# Side-chain chemistry of a minibinder against a VapC toxin

The site on this bacterial VapC family toxin, from a type II toxin-antitoxin system, mixes aromatic and aliphatic side chains with lysines and acidic residues. A binder has to cover the nonpolar surface while leaving each nearby charge with either water or a partner.

Target sequence: MEDKYLIDTNVIIYYLDNRIPKQEIKKVEWIFKNSFNISTITKIEVLGWHKIKENEKKKIAQFINNAKVFYLDSSIEEKSIEIKQKNKIATPDTIIGATAILNNYIVVSRNYRDFTKIEGVRNYNPFENV

Starting minibinder, 66 residues: GINLLAIEYIFMTPAQRANFAASHEPGSEDREFLLERFAIRYEISAAEARRIVSDGPEEADRRLPQ

This is the structural model for those sequences.
Amino acid sequence: MEDKYLIDTNVIIYYLDNRIPKQEIKKVEWIFKNSFNISTITKIEVLGWHKIKENEKKKIAQFINNAKVFYLDSSIEEKSIEIKQKNKIATPDTIIGATAILNNYIVVSRNYRDFTKIEGVRNYNPFENV
Amino acid sequence: GINLLAIEYIFMTPAQRANFAASHEPGSEDREFLLERFAIRYEISAAEARRIVSDGPEEADRRLPQ
Repeated sequence: MEDKYLIDTNVIIYYLDNRIPKQEIKKVEWIFKNSFNISTITKIEVLGWHKIKENEKKKIAQFINNAKVFYLDSSIEEKSIEIKQKNKIATPDTIIGATAILNNYIVVSRNYRDFTKIEGVRNYNPFENV
Repeated sequence: GINLLAIEYIFMTPAQRANFAASHEPGSEDREFLLERFAIRYEISAAEARRIVSDGPEEADRRLPQ
């Protein structure tokens, strides 16, 4: 029984920019291949990233198409409301945290987002030992 | 900049990765990047990665896990 993951925007952006620490690349790539789950928030943030050039859009979209995308359904919405009531954090982070809790996913993120403050969210930070 | 080689590489077999690296000019930045990722992925030395890529896709499939 292996852990399952939900990948946040910053990890995908750093991967595209070749900034994932070398010692973590194998694990990050394993996650992309075997547990590539993202929130619709993450999909919007990656595909909407202004640094993507026109000639890169198709390949990056094809890469993101390998992900299972979690949309804001009623269960994620209700959990997000609970989290928002308990924490002064941004709504995108509550949605990511809610998705992770409901699916028992580990969030893959550098810890720049407020969702790490959410009780019950587990985190893998590929930059922890940098 | 954005490095599209990495996202093309993730879903390849060892044979496909060896061919992908070999399709780039010897000594080019792209080939060196792919060789480094080959070594990292399969936990082998840089010298062994170069040897396997040079020996061809059948050797890559024989030597390395899918």

All structures and outcomes here come from computational prediction, and none has been checked by experiment.

At the start, the binder's first helix and its flanking loops lie against target residues including Tyr15, Leu16, Ile60 and Phe63. Its third helix runs past the target's Lys22, Ile25 and Glu29. Each design makes one mutation in the current lead, the best design so far.

## 1. I40Q

I40Q, in the third helix, gives a poorer predicted binder than the starting design. Binder Ile40 rests against the target's Lys22 and Ile25, whereas glutamine only grazes them. Binder Arg37 gains a hydrogen bond to target Tyr15, but this apparently does not repay the lost nonpolar contact. Isoleucine stays.

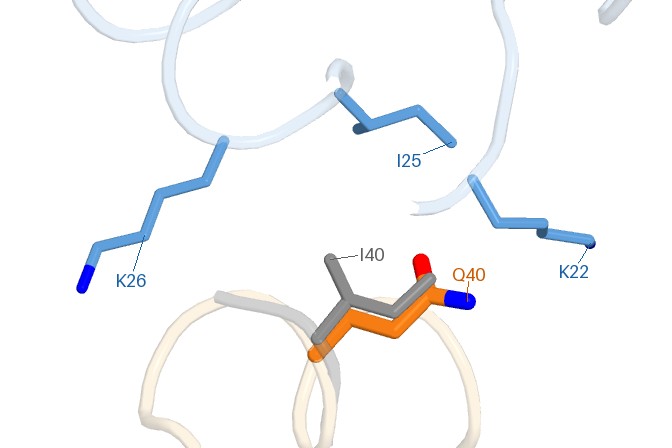
I40Q beside target Lys22, Ile25 and Lys26, with the old side chain in gray, the new one in orange and target residues in blue. These views use one predicted model apiece and draw its polar contacts as dashes; only those that persist from model to model count as bonds in the text.

## 2. R37P

R37P, also in the third helix, ranks far worse. Binder Arg37 hydrogen-bonds to target Asn18, lies against Ile25 and forms a salt bridge with Glenn-free Glu29. Proline can supply neither polar interaction and tends to disrupt helices. Either effect could matter, but the variant cannot be placed reliably on the target, and it is dropped.

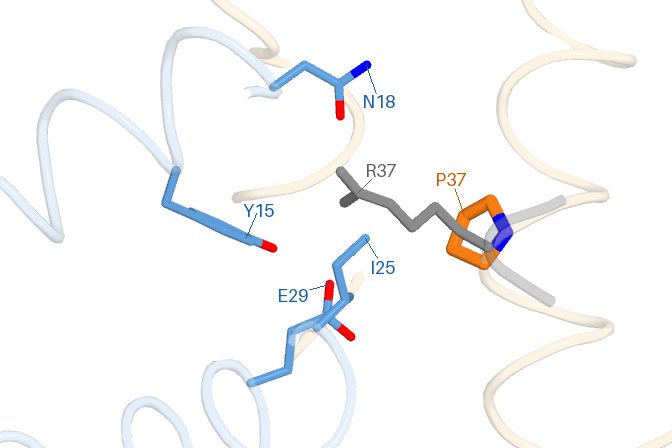
R37P with target Tyr15, Asn18, Ile25 and Glu29.

## 3. N19R

With N19R in the second helix, predicted binding is improved. Neither asparagine nor arginine makes lasting contact with the target, and elsewhere binder Ile10 loses its contact with target Tyr15. The contacts do not explain the gain. This design becomes the current lead.

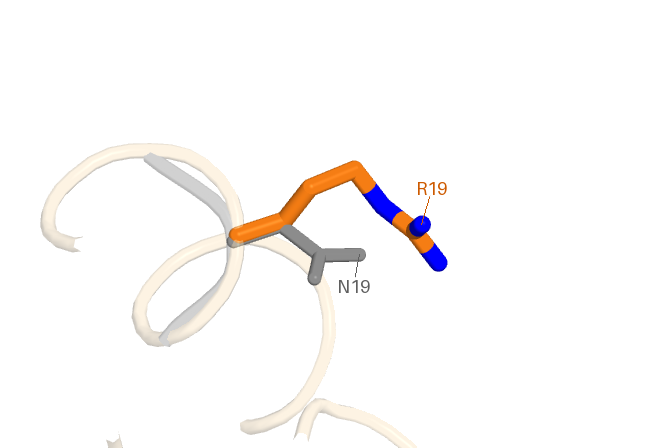
N19R, with no target residue near enough to draw.

## 4. L4E

L4E, in the first helix, brings a large predicted loss. Binder Leu4 fits against target Glu56, Lys59 and Ile60, while glutamate keeps only Lys59. Its neighbours shift too: binder Ile2 gives up target Trp49 and Ile52 while gaining Leu16 and a backbone hydrogen bond to Glu56, and binder Ile7 leaves target Ile60. A carboxylate probably sits poorly between a hydrocarbon side chain and another acid. Leucine is retained.

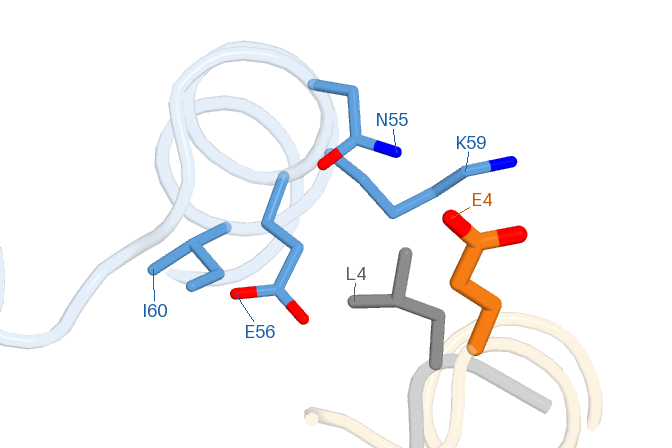
L4E with target Asn55, Glu56, Lys59 and Ile60.

## 5. I7V

Predicted binding is weaker with I7V, a turn further along the first helix. Binder Ile7 reaches target Tyr15, Leu16, Lys59, Ile60 and Phe63. Valine, one carbon smaller, keeps only the aromatic partners. Although binder Ile10 regains target Tyr15, the extra reach of isoleucine seems to matter more, and the current lead stands.

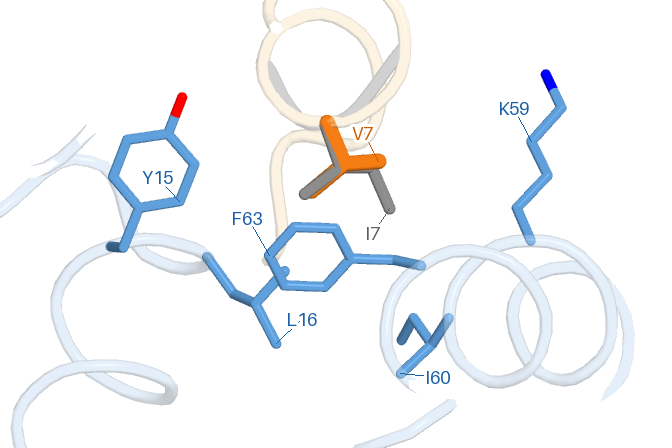
I7V among target Tyr15, Leu16, Lys59, Ile60 and Phe63.

## 6. H24Y

H24Y, in the loop between the second and third helices, makes a better predicted binder. Neither ring settles against the target, and the rest of the interface keeps its contacts. An effect on the binder's own fold is possible, but the cause is unresolved. Tyr24 joins Arg19 in the current lead.

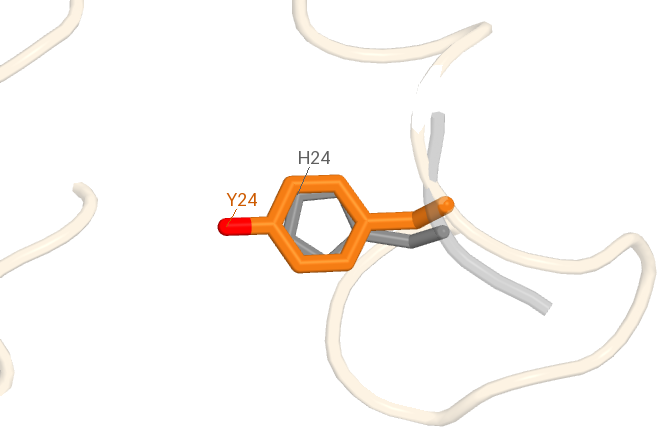
H24Y, with no target residue within drawing range.

## 7. I2H

I2H, in the N-terminal loop, sharply reduces predicted binding. Binder Ile2 nestles against target Trp49, Ile52, Glu56 and Ile60. Histidine keeps Trp49 and Glu56 and adds Leu16, but misses both isoleucines, suggesting that a flat, polar ring fits this patch poorly. Binder Ile7 also loses target Ile60, and hydrogen bonds from binder Gly1 and Tyr9 to target Asp17 and Glu29, respectively, disappear. The mutation is discarded.

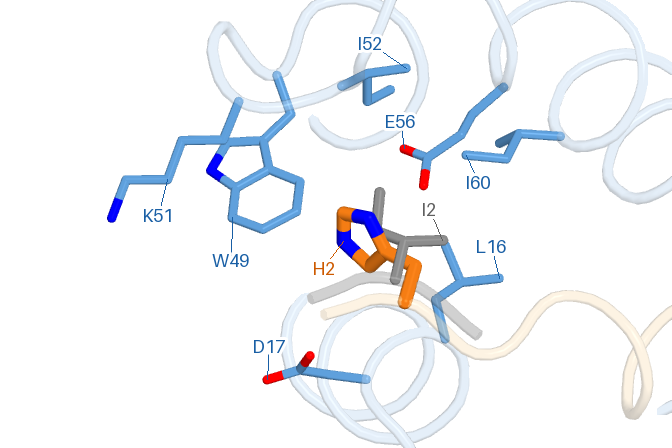
I2H with nearby target residues, including Leu16, Trp49, Ile52, Glu56 and Ile60.

## 8. R17F

R17F, in the second helix, yields a predicted gain. Neither the current lead's Arg17 nor the new phenylalanine holds a steady contact with the target, so the effect is probably indirect. Binder Phe11 gains target Phe32, binder Ile40 gains target Lys26, and binder Arg41 forms a salt bridge with target Glu29, while binder Ile7 loses target Lys59. Removing a positive charge that lay near target Lys33 in the starting design may also help. Phe17 is carried forward.

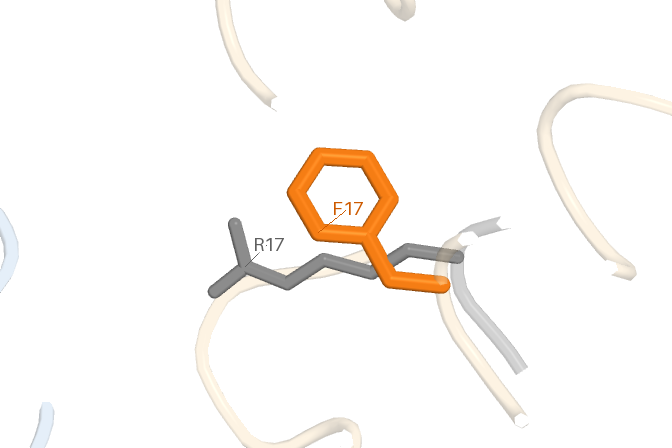
R17F, with no target residue close enough to show.

## 9. F11P

F11P, in the loop after the first helix, gives a far poorer predicted binder. Binder Phe11 lies across target Phe32, Lys33, Phe63 and Asn66, but the proline variant has no dependable modelled position. Proline both removes the aromatic ring and restricts the backbone, and this design alone cannot separate the two effects. The current lead is kept.

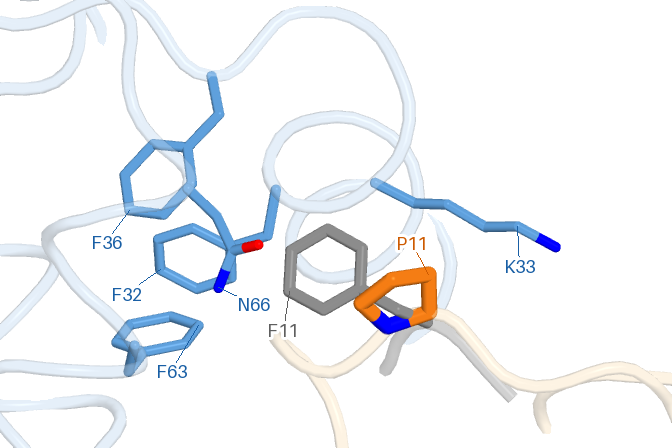
F11P laid onto the earlier design's pose, with target Phe32, Lys33, Phe36, Phe63 and Asn66.

## 10. I10F

I10F, in the same loop, ranks far worse. Binder Ile10 contacts target Tyr15, Phe32, Lys33 and Phe63, and phenylalanine trades Lys33 for Glu29. Around it, binder Phe11 loses target Phe32 and Phe63 and binder Ile7 loses target Ile60, though binder Ile2 gains target Leu16. The larger ring plausibly displaces its neighbours, and it is not adopted.

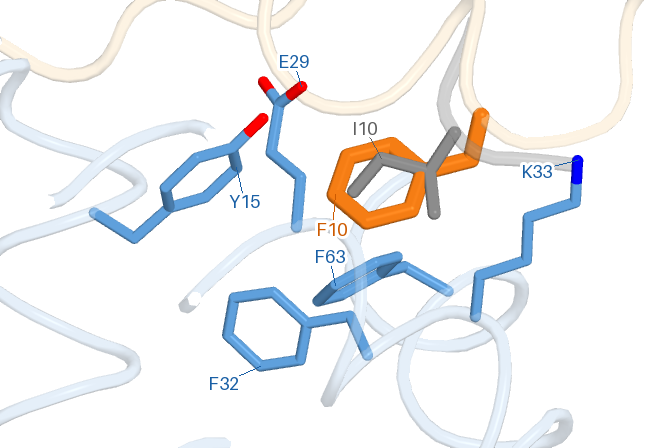
I10F with target Tyr15, Glu29, Phe32, Lys33 and Phe63.

## 11. E8Q

E8Q, in the first helix, leaves predicted binding essentially unchanged. Binder Glu8 forms a salt bridge with target Lys59, and glutamine still leans on that lysine without pairing charges. The bridge appears to add little, perhaps because water competes for both groups. The current lead keeps Glu8.

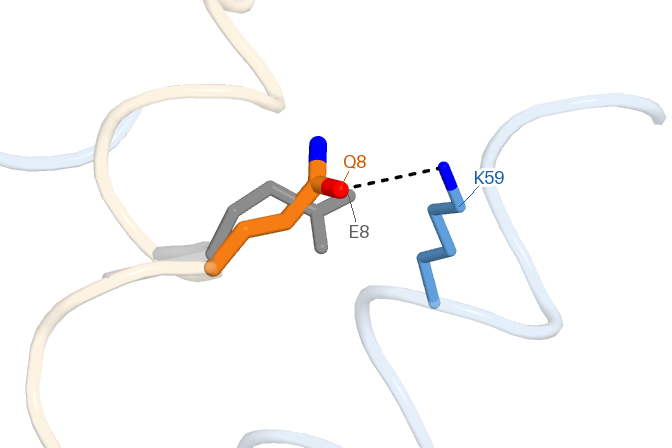
E8Q beside target Lys59.

## 12. I10S

Predicted binding is much weaker with the loop mutation I10S. Serine hydrogen-bonds to target Tyr15 but gives up isoleucine's packing against Tyr15, Phe32, Lys33 and Phe63. Binder Ile7 regains target Lys59. Together with I10F, this suggests that position 10 needs a nonpolar side chain of moderate size. Isoleucine remains.

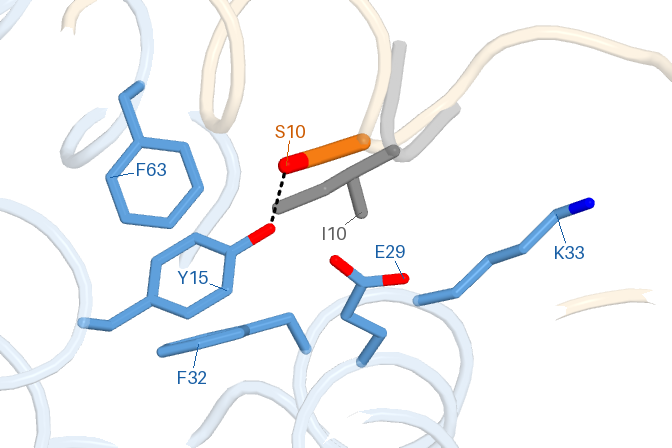
I10S with target Tyr15, Glu29, Phe32, Lys33 and Phe63.

## 13. G1H

G1H, at the binder's N terminus, ranks about the same as the current lead. Both residues make a backbone hydrogen bond to target Asp17, which may be why the side chain matters little. Binder Ile2 picks up target Leu16 without evident benefit, and glycine is kept.

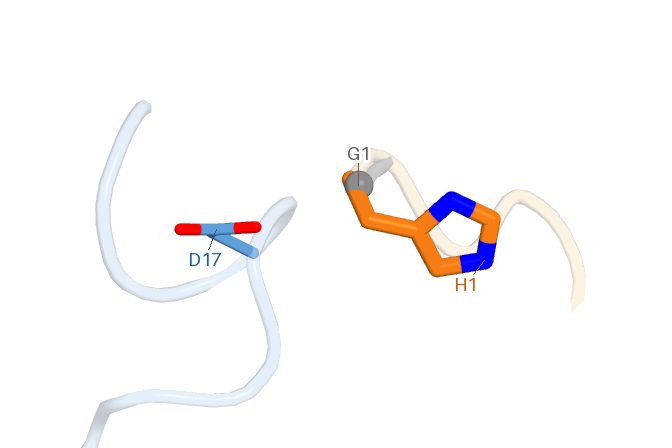
G1H beside target Asp17.

## 14. F11E

With the loop mutation F11E, predicted binding is roughly unchanged. Glutamate only brushes target Phe32, Lys33 and Asn66, and lacks phenylalanine's contact with Phe63. Other losses include binder Ile7 against target Ile60 and binder Ile10 against target Tyr15, so the contacts do not explain the tolerance. The result does suggest that F11P suffers more from its backbone constraint than from the missing aromatic ring. Phe11 stays in the current lead.

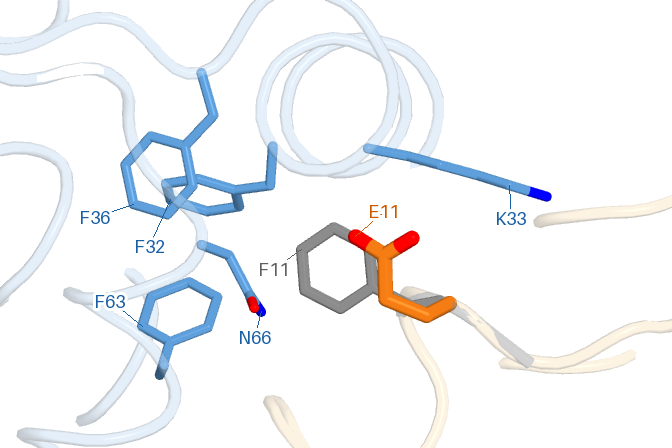
F11E with target Phe32, Lys33, Phe36, Phe63 and Asn66.

## 15. R37Y

R37Y, in the third helix, causes a large predicted loss. Tyrosine preserves the contact with target Ile25 but loses arginine's hydrogen bond to Asn18 and salt bridge with Glu29. Binder Asn3 and Phe33 now touch target Asn18, while binder Phe11 and Ile40 lose target Phe32 and Lys26, respectively. Since tyrosine and proline both fare badly, arginine's polar interactions probably matter in themselves. Arginine is retained.

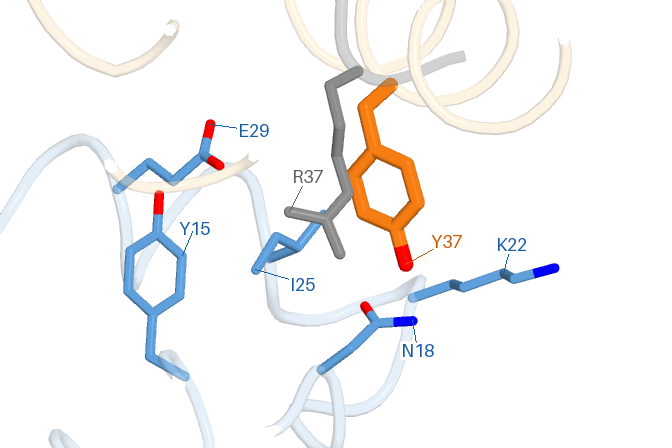
R37Y with target Tyr15, Asn18, Lys22, Ile25 and Glu29.

## 16. Y9N

Y9N, in the first helix, produces a much poorer predicted binder. Binder Tyr9 hydrogen-bonds to target Tyr15 and Glu29 and also rests on Glu29. Asparagine, although polar, makes no lasting contact, probably because it is too short. Binder Phe11 and Ile40 again lose target Phe32 and Lys26, and the mutation is dropped.

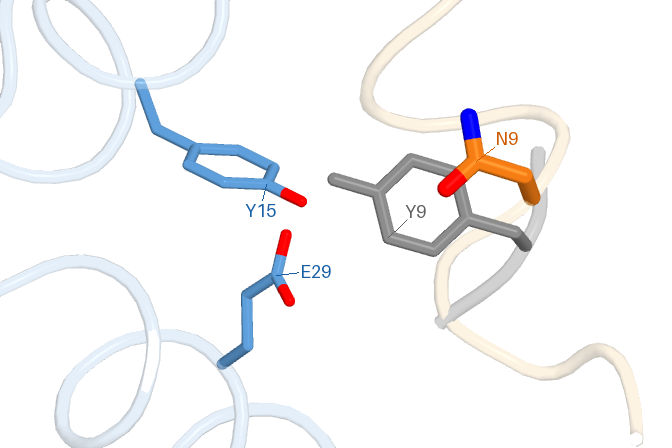
Y9N beside target Tyr15 and Glu29.

## The final design

The best design overall is design 8, which carries N19R, H24Y and R17F. It ranks far better than the start, and its interface is predicted with confidence. Each mutation brings a predicted gain when added, yet none steadily touches the target.

Final sequence: GINLLAIEYIFMTPAQFARFAASYEPGSEDREFLLERFAIRYEISAAEARRIVSDGPEEADRRLPQ

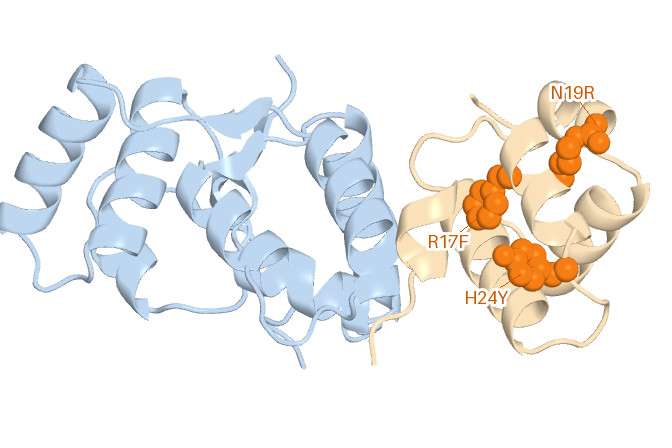
The final complex, with the target in pale blue, the binder in pale orange and side chains that differ from the start as orange spheres.

## What this target wants from a binder

The predictions favor aliphatic side chains at binder positions 2, 4, 7 and 10, covering the target surface from Trp49, Ile52 and Ile60 to Tyr15, Phe32 and Phe63. Leucine suits position 4 and isoleucine the others. Binder Ile40 adds useful nonpolar contact with target Ile25.

They also favor long side chains with polar tips at binder Tyr9 and Arg37, which both engage target Glu29 and hydrogen-bond to target Tyr15 and Asn18, respectively. Binder positions 1, 8 and 11 tolerate histidine, glutamine and glutamate, respectively. Outside the direct interface, the binder ranks better with Phe17, Arg19 and Tyr24, for uncertain reasons.

The binder changes to avoid are polar or charged replacements at 2, 4, 10 and 40, shorter side chains at 7 and 9, a bulky ring at 10, loss of arginine at 37, and proline at 11 or 37.